# Substitutions in a minibinder against a DUF2691 family protein

The target is a DUF2691 family protein from Bacillota, possibly a single domain of it.

Target sequence: MKGCIIKNDEISIKDICNIIGDVDNYNWLITNIECYPSDEEIVKILDNEYCWIEGRSLLDLLAKEEFQWIWGVFSAFPKEIRLEEVLKYDYPYADGYKGFWENPIALQHPLAVSEIVVWDGSLILVISKKSEVVNALIENNTFAQDLEKYNME

Starting minibinder: FKEEFLRILGEEMYRRFEPEIDRFIDLMEEYRESGHKDKALKKEYKEVARKLVKNPDVKEFILRYYKDFGEDRIEEYKQ

Predicted starting complex, target first:
Amino acid sequence: MKGCIIKNDEISIKDICNIIGDVDNYNWLITNIECYPSDEEIVKILDNEYCWIEGRSLLDLLAKEEFQWIWGVFSAFPKEIRLEEVLKYDYPYADGYKGFWENPIALQHPLAVSEIVVWDGSLILVISKKSEVVNALIENNTFAQDLEKYNME
Amino acid sequence: FKEEFLRILGEEMYRRFEPEIDRFIDLMEEYRESGHKDKALKKEYKEVARKLVKNPDVKEFILRYYKDFGEDRIEEYKQ
Repeated sequence: MKGCIIKNDEISIKDICNIIGDVDNYNWLITNIECYPSDEEIVKILDNEYCWIEGRSLLDLLAKEEFQWIWGVFSAFPKEIRLEEVLKYDYPYADGYKGFWENPIALQHPLAVSEIVVWDGSLILVISKKSEVVNALIENNTFAQDLEKYNME
Repeated sequence: FKEEFLRILGEEMYRRFEPEIDRFIDLMEEYRESGHKDKALKKEYKEVARKLVKNPDVKEFILRYYKDFGEDRIEEYKQ
């Protein structure tokens, strides 16, 4: 389990997805959503308690309009895991969740592989069972640092 | 919060949207005081925010405000 924190105001969820490179290999649950798109179709998709979306469709959504996220937890699941199994567990959340700031870090959803978090419109967290996902972000971004080290400082 | 909105947005724009900005600030503070747990308050301030973001200048200000104060809010969550 590895995580990073990214305080760069120029990096978007779209940029994160491009760096990690395998987004379309997963289905995604998006929860604790607060964002302000202008596109009415995107509003309809995201103005819910959760959004279950294939990785390719998520990439298409992010490419259609660039908009700001205030809150959001994007949880990645292997494609063989079905929504009905995912919904047996509590929705991951960011707004009010203290666990990001406590070691050891963990994924909130038991079946998730990775978690991308937009935190209070100001920073991004990434937590993953796949250390190469987090390492790629740290190696490609001067503002990205290890989350557990950040928590100890 | 009101002082930060005024400083960034400017006096003329703030006066135009003052009732809705004041309501947004009050709801956010009340939500924060609930420990970020009152879903009804969150829903209400999001509805006010949707109205405010229809104006591009106000939208940019609100989004920039979140960016500027995020790190300070981390310390609040850690407590």

All structures and binding outcomes here are computational estimates, and none has been measured.

## Y66→H/Y77→F

With Y66→H/Y77→F in place, the binder is predicted to bind better. In the binder's fourth helix, Y66 lies against the target's I70, D120 and G121; histidine keeps I70 and hydrogen-bonds to D120. Phenylalanine at 77 gives up the target's W71 and a hydrogen bond to D95 but stays against G96 and W119. A polar ring may suit the aspartate and a nonpolar one the tryptophan, though neither is tested alone. This mutant becomes the incumbent, the design to beat.

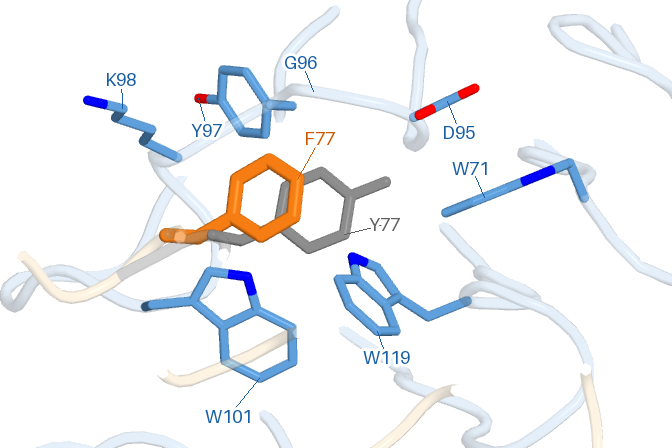
Y77→F near the target's D95, G96 and W119, with the old side chain gray, the new one orange and target residues blue. Here and below, any dashes link polar atoms that lie close in one sampled model; the text goes by what most predictions agree on, which may be fewer bonds.

## K46→A/V53→Y/R73→Y

The K46→A/V53→Y/R73→Y mutant is expected to lose much of its affinity. In the incumbent, third-helix K46 only grazes the target, V53 touches the target's Y36, and R73 forms a salt bridge with its D120. Losing that charge pair is a plausible cause, but the mutant cannot be placed reliably on the target, so its contacts offer no explanation.

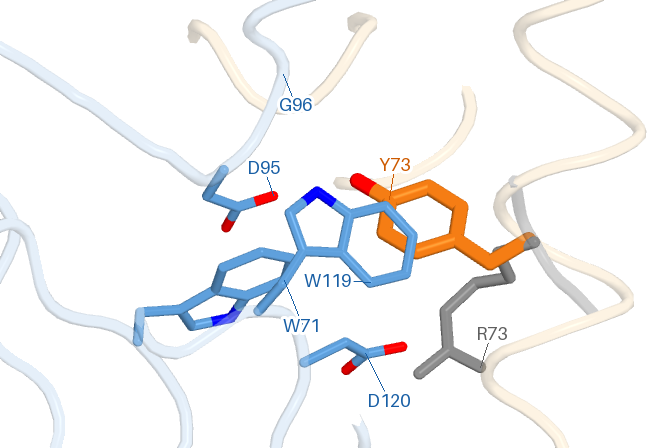
R73→Y with the target's D95, W119 and D120.

## I62→V/K67→Q/R73→K

The computed verdict on I62→V/K67→Q/R73→K is reduced binding. Valine loses the faint contact that binder I62 makes with target I70, and glutamine at 67 leaves the target's D9. Lysine at 73 preserves the salt bridge to D120. Removing a positive charge near D9 may hurt, or lysine may be an imperfect stand-in for arginine. The incumbent stays.

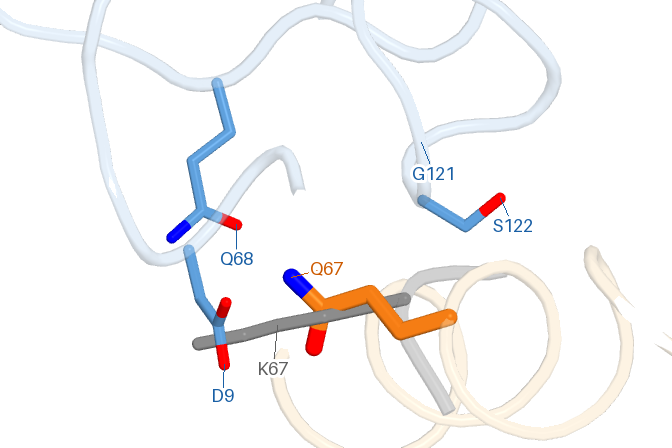
K67→Q near the target's D9, G121 and S122.

## H66→M/R73→N

Under H66→M/R73→N, modelled binding deteriorates sharply against the incumbent. Both original residues engage the target's D120, H66 by a hydrogen bond and R73 by a salt bridge. Methionine is a poor hydrogen-bond partner, and asparagine is short and neutral. No dependable complex emerges, so blaming the loss of D120's partners is an inference from chemistry.

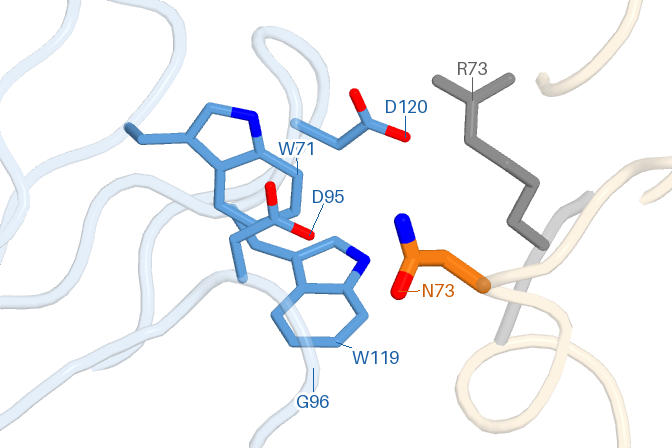
R73→N beside the target's W119 and D120.

## L63→K/F77→W

In the predictions, L63→K/F77→W makes the binder far inferior to the incumbent. Binder L63 rests on the target's Q68 and I70, and F77 on G96 and W119. The substitutions bring charge to the first patch and bulk to the second. Either could disturb the fit, and with no trustworthy bound structure this mutant cannot say which.

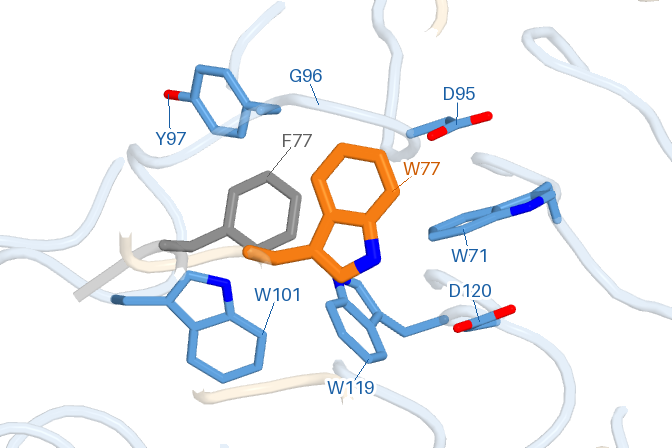
F77→W among the target's G96, Y97, W101 and W119.

## R50→K

If you make R50→K, predicted binding goes up. Arginine at this third-helix position forms a salt bridge with the target's D47. Lysine keeps it and also lies against the target's Y36, so the slimmer side chain may fit better between ring and carboxylate. Elsewhere, binder Y31 gains a hydrogen bond to target D95, while binder Y45 loses one to E34. The mutant is the new incumbent.

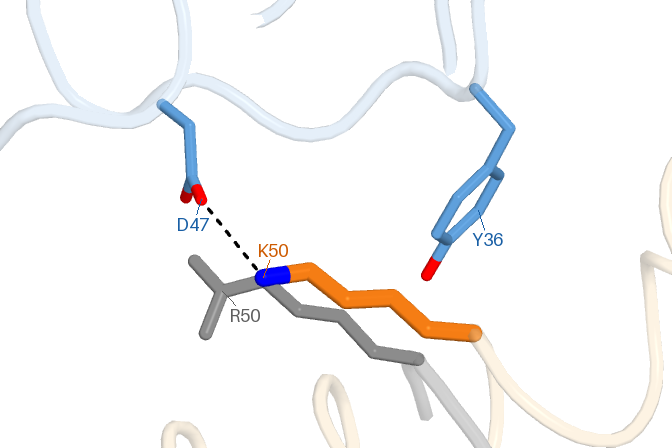
R50→K with the target's Y36 and D47.

## L63→K

With L63→K alone, the model suggests far weaker binding. Leucine's contacts with the target's Q68 and I70 give way to a complex too uncertain to interpret. A charged group is probably unwelcome against nonpolar I70. This substitution could account for the earlier L63→K/F77→W result by itself, which leaves tryptophan at 77 unjudged.

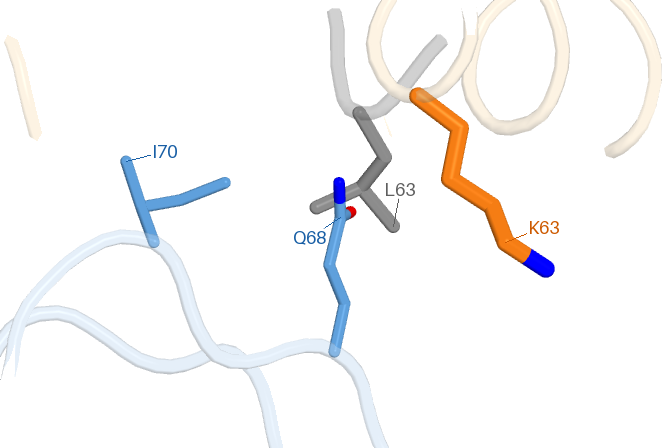
L63→K next to the target's Q68 and I70.

## Y45→R/I74→L

The Y45→R/I74→L mutant is predicted to gain a great deal of affinity. Binder Y45 only brushes the target's E34, whereas arginine reaches D95 and forms a salt bridge. At 74, leucine keeps isoleucine's contacts with the target's W101 and W119 and adds Y150. Complementary charge and a better fit among aromatic rings may both contribute. Both substitutions are carried forward.

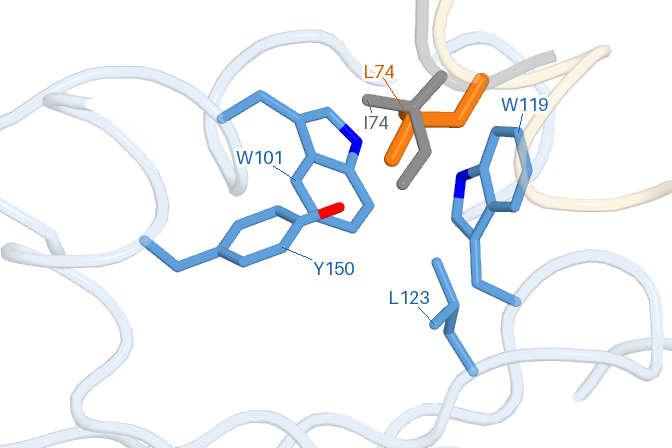
I74→L among the target's W101, W119, L123 and Y150.

## L63→Y/G70→D/L74→Y

The modelled verdict on L63→Y/G70→D/L74→Y is greatly reduced binding. Tyrosine at 63 keeps the target's Q68 and I70 and adds Y36, hydrogen-bonding to its backbone. Tyrosine at 74 adds the target's L123 and a hydrogen bond to Y150. These gains do not explain the result. Aspartate at 70 finds no lasting partner and may be repelled by target D120, which the glycine grazed; the larger ring at 74 may also crowd its site. The incumbent stands.

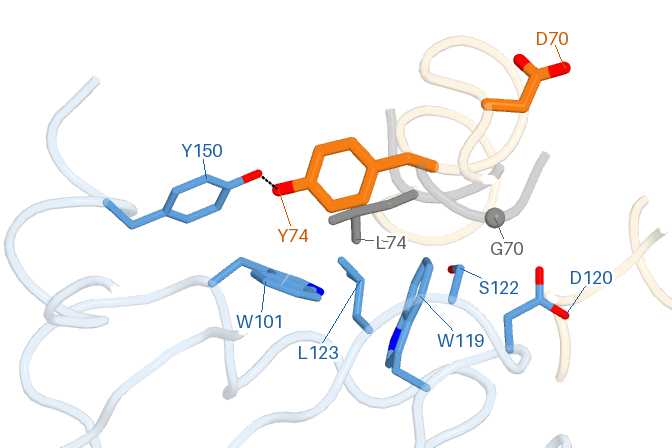
L74→Y and G70→D near the target's W101, W119, D120 and Y150.

## Y31→F/L63→G/R73→I

Under Y31→F/L63→G/R73→I, computed binding falls far below the incumbent's. In the binder's second helix, phenylalanine at 31 still touches target D95 but loses tyrosine's hydrogen bonds to it. Glycine at 63 loses the target's I70 and nearly loses Q68, while isoleucine at 73 forfeits the salt bridge to D120. Three sites give up interactions together, so the blame cannot be apportioned from this mutant.

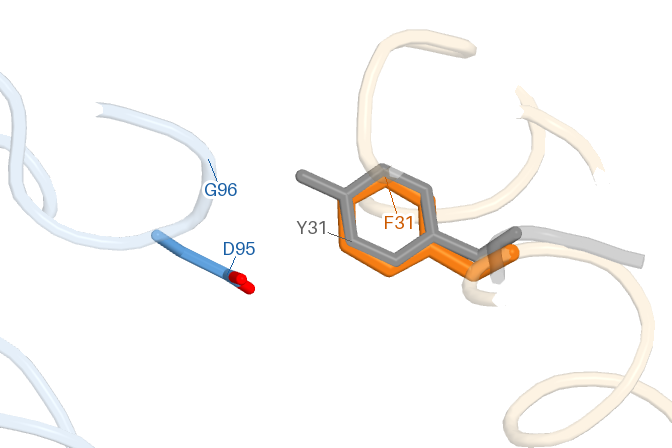
Y31→F beside the target's D95 and G96.

## Y31→F/E71→Q

Y31→F/E71→Q leaves the binder about on par with the incumbent in predicted binding. F31 again lacks the hydrogen bonds to target D95. Glutamine at 71 trades glutamate's salt bridge with target K7 for hydrogen bonds to the backbones of K7 and S122. Unless that trade hides a cost, the hydroxyl at 31 is dispensable, which points to positions 63 and 73 in the previous mutant. Neither substitution is kept.

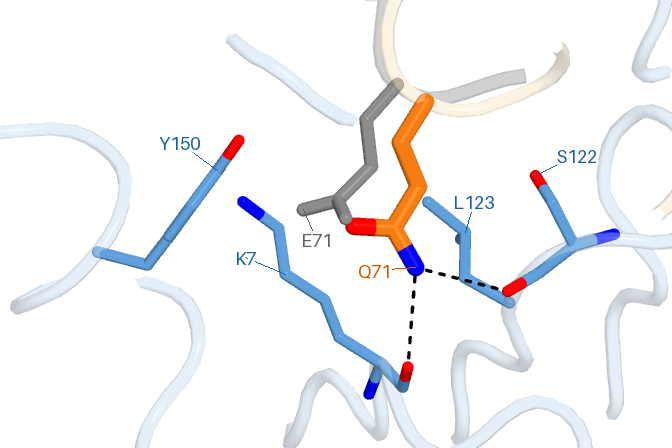
E71→Q with the target's K7, S122 and L123.

## R45→I

If you make R45→I, modelled binding goes down. The binder's arginine pairs with target D95, whereas isoleucine makes no consistent contact. Binder K42 picks up salt bridges to the target's E34 and D95, apparently without making up the difference. A long, positive side chain seems to suit this acidic patch, and the incumbent keeps R45.

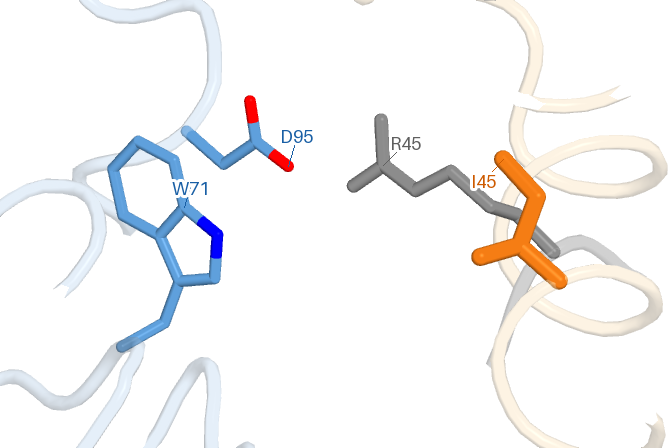
R45→I near the target's W71 and D95.

## K46→Y/V53→M

With K46→Y/V53→M, the binder is expected to bind worse. Binder K46 touches the target's E34 and hydrogen-bonds to the backbone of I33. Tyrosine keeps E34, bonds to the backbone of C35 instead and touches Y36, which methionine at 53 also contacts, as valine did. Meanwhile binder K59 loses its contact with that ring, and binder E47 comes close to the like-charged target D47. Extra bulk and the lost positive charge may both count against this mutant, which is set aside.

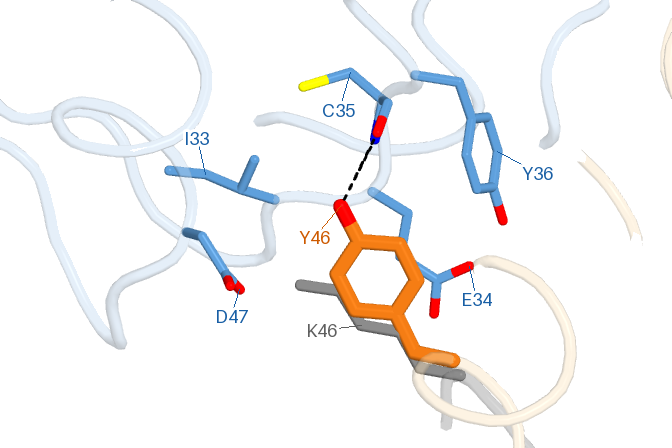
K46→Y along the target's I33, E34, C35 and Y36.

## Y31→H

The Y31→H mutant is predicted to lose affinity. Histidine still touches and hydrogen-bonds to target D95, but loses tyrosine's bond to its backbone, and binder R45 loses its salt bridge there. Phenylalanine makes neither hydrogen bond yet was tolerated alongside E71→Q, so the missing backbone bond is an incomplete explanation. The site may prefer a larger, less polar ring. Y31 stays.

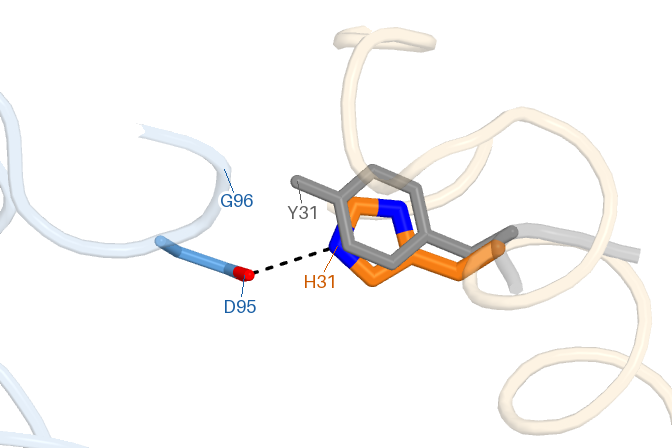
Y31→H beside the target's D95 and G96.

## A49→L/L74→S

The computed verdict on A49→L/L74→S is much weaker binding. Leucine at 49, like alanine, only skims the target's E34 and Y36. Serine at 74 still touches the target's W101 and W119 and hydrogen-bonds to Y150, but offers those rings little nonpolar surface. That is the likelier cost, although A49→L is not tested separately. Both serine and tyrosine at 74 bond to Y150, and neither mutant displaces the incumbent.

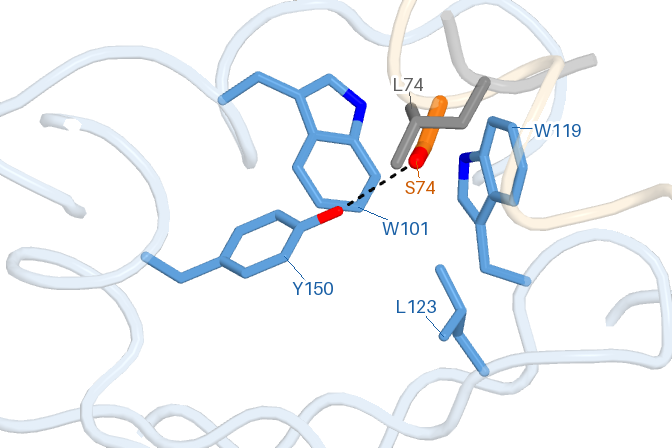
L74→S among the target's W101, W119 and Y150.

## L63→F/K78→S

Under L63→F/K78→S, predicted binding deteriorates greatly against the incumbent. Phenylalanine at 63 keeps the target's Q68 and I70 and reaches Y36, but the position's hydrogen bond to Q68 disappears. Serine at 78 loses the contact that lysine's long chain makes with target W101. Either loss could matter, and neither substitution is adopted.

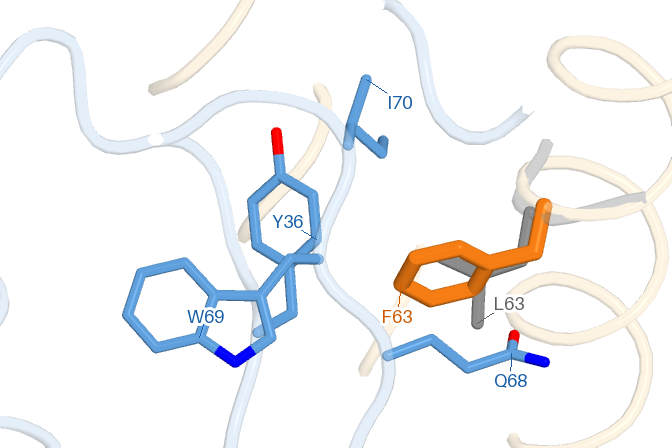
L63→F with the target's Y36, Q68 and I70.

## K42→S/L63→Y/K78→R

In the model, K42→S/L63→Y/K78→R makes the binder superior to the incumbent. Serine at 42 largely gives up lysine's hold on target D95, and binder R45 switches its salt bridge from D95 to E34. Tyrosine at 63 spans the target's Y36, Q68 and I70, hydrogen-bonding to the backbones of Y36 and Q68, which the phenylalanine does not. Arginine at 78 keeps target W101 and adds a hydrogen bond to the backbone of N151.

No substitution can take sole credit. Still, Y63 makes the same contacts as in L63→Y/G70→D/L74→Y, suggesting that the trouble there lay at 70 or 74. This mutant becomes the incumbent.

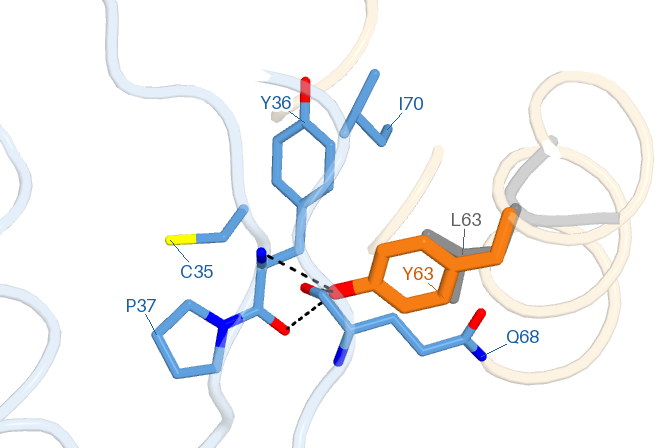
L63→Y with the target's Y36, P37, Q68 and I70.

## V53→A

If you make V53→A, predicted binding stays about where it is. Alanine touches the target's Y36 just as valine does, so a small nonpolar side chain appears sufficient. With no clear gain, the incumbent keeps V53.

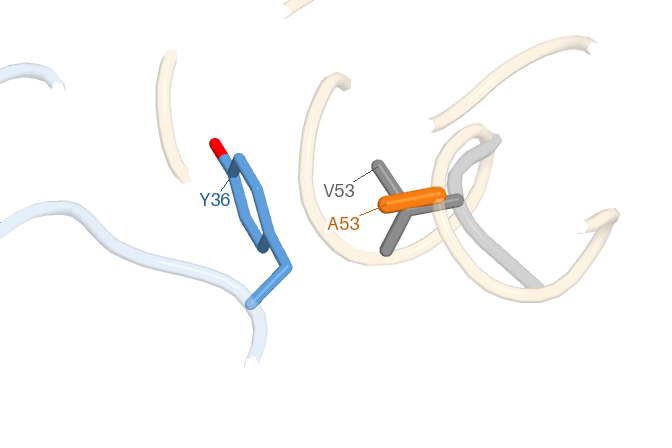
V53→A against the target's Y36.

## The final design

The best design carries K42→S/Y45→R/R50→K/L63→Y/Y66→H/I74→L/Y77→F/K78→R. It is predicted to bind far better than the starting minibinder, and its interface is modelled with confidence.

Final sequence: FKEEFLRILGEEMYRRFEPEIDRFIDLMEEYRESGHKDKALSKERKEVAKKLVKNPDVKEFIYRYHKDFGEDRLEEFRQ

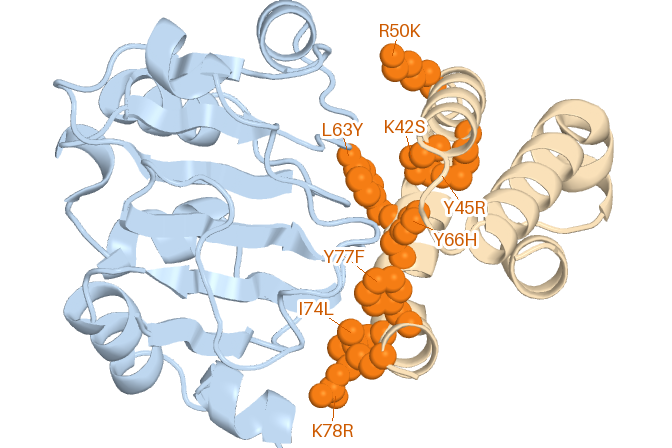
The final complex, with the target pale blue, the binder pale orange and side chains that differ from the start as orange spheres.

## What this target wants from a binder

The predictions favor nonpolar contact with the target's aromatic cluster, supplied by the binder's fourth helix. L74 meets W101, W119 and Y150, F77 lies along G96, Y97, K98, W101 and W119, and R78 offers a long chain to W101. Binder position 63 needs an uncharged side chain that covers target Q68 and I70, and the best design uses a tyrosine that also reaches the backbone of Y36.

Around these contacts, they favor positive or hydrogen-bonding partners for the target's acids: binder R73 and H66 for D120, R45 for E34 or D95, K50 for D47 and K67 near D9. Binder Y31 covers target D95, where ring size may matter more than the hydroxyl. Binder position 53 can be small, and 71 appears to accept glutamine as well as glutamate opposite target K7.

The clearest substitutions to avoid, each predicted to weaken binding on its own, are lysine at 63, isoleucine at 45 and histidine at 31. Evidence from combined mutants also argues against a neutral residue at 73, glycine at 63, aspartate at 70, serine or tyrosine at 74, serine at 78 and added bulk at 46 and 53. Several of those mutants gain hydrogen bonds and still rank lower, so new contacts alone are a poor guide to predicted affinity.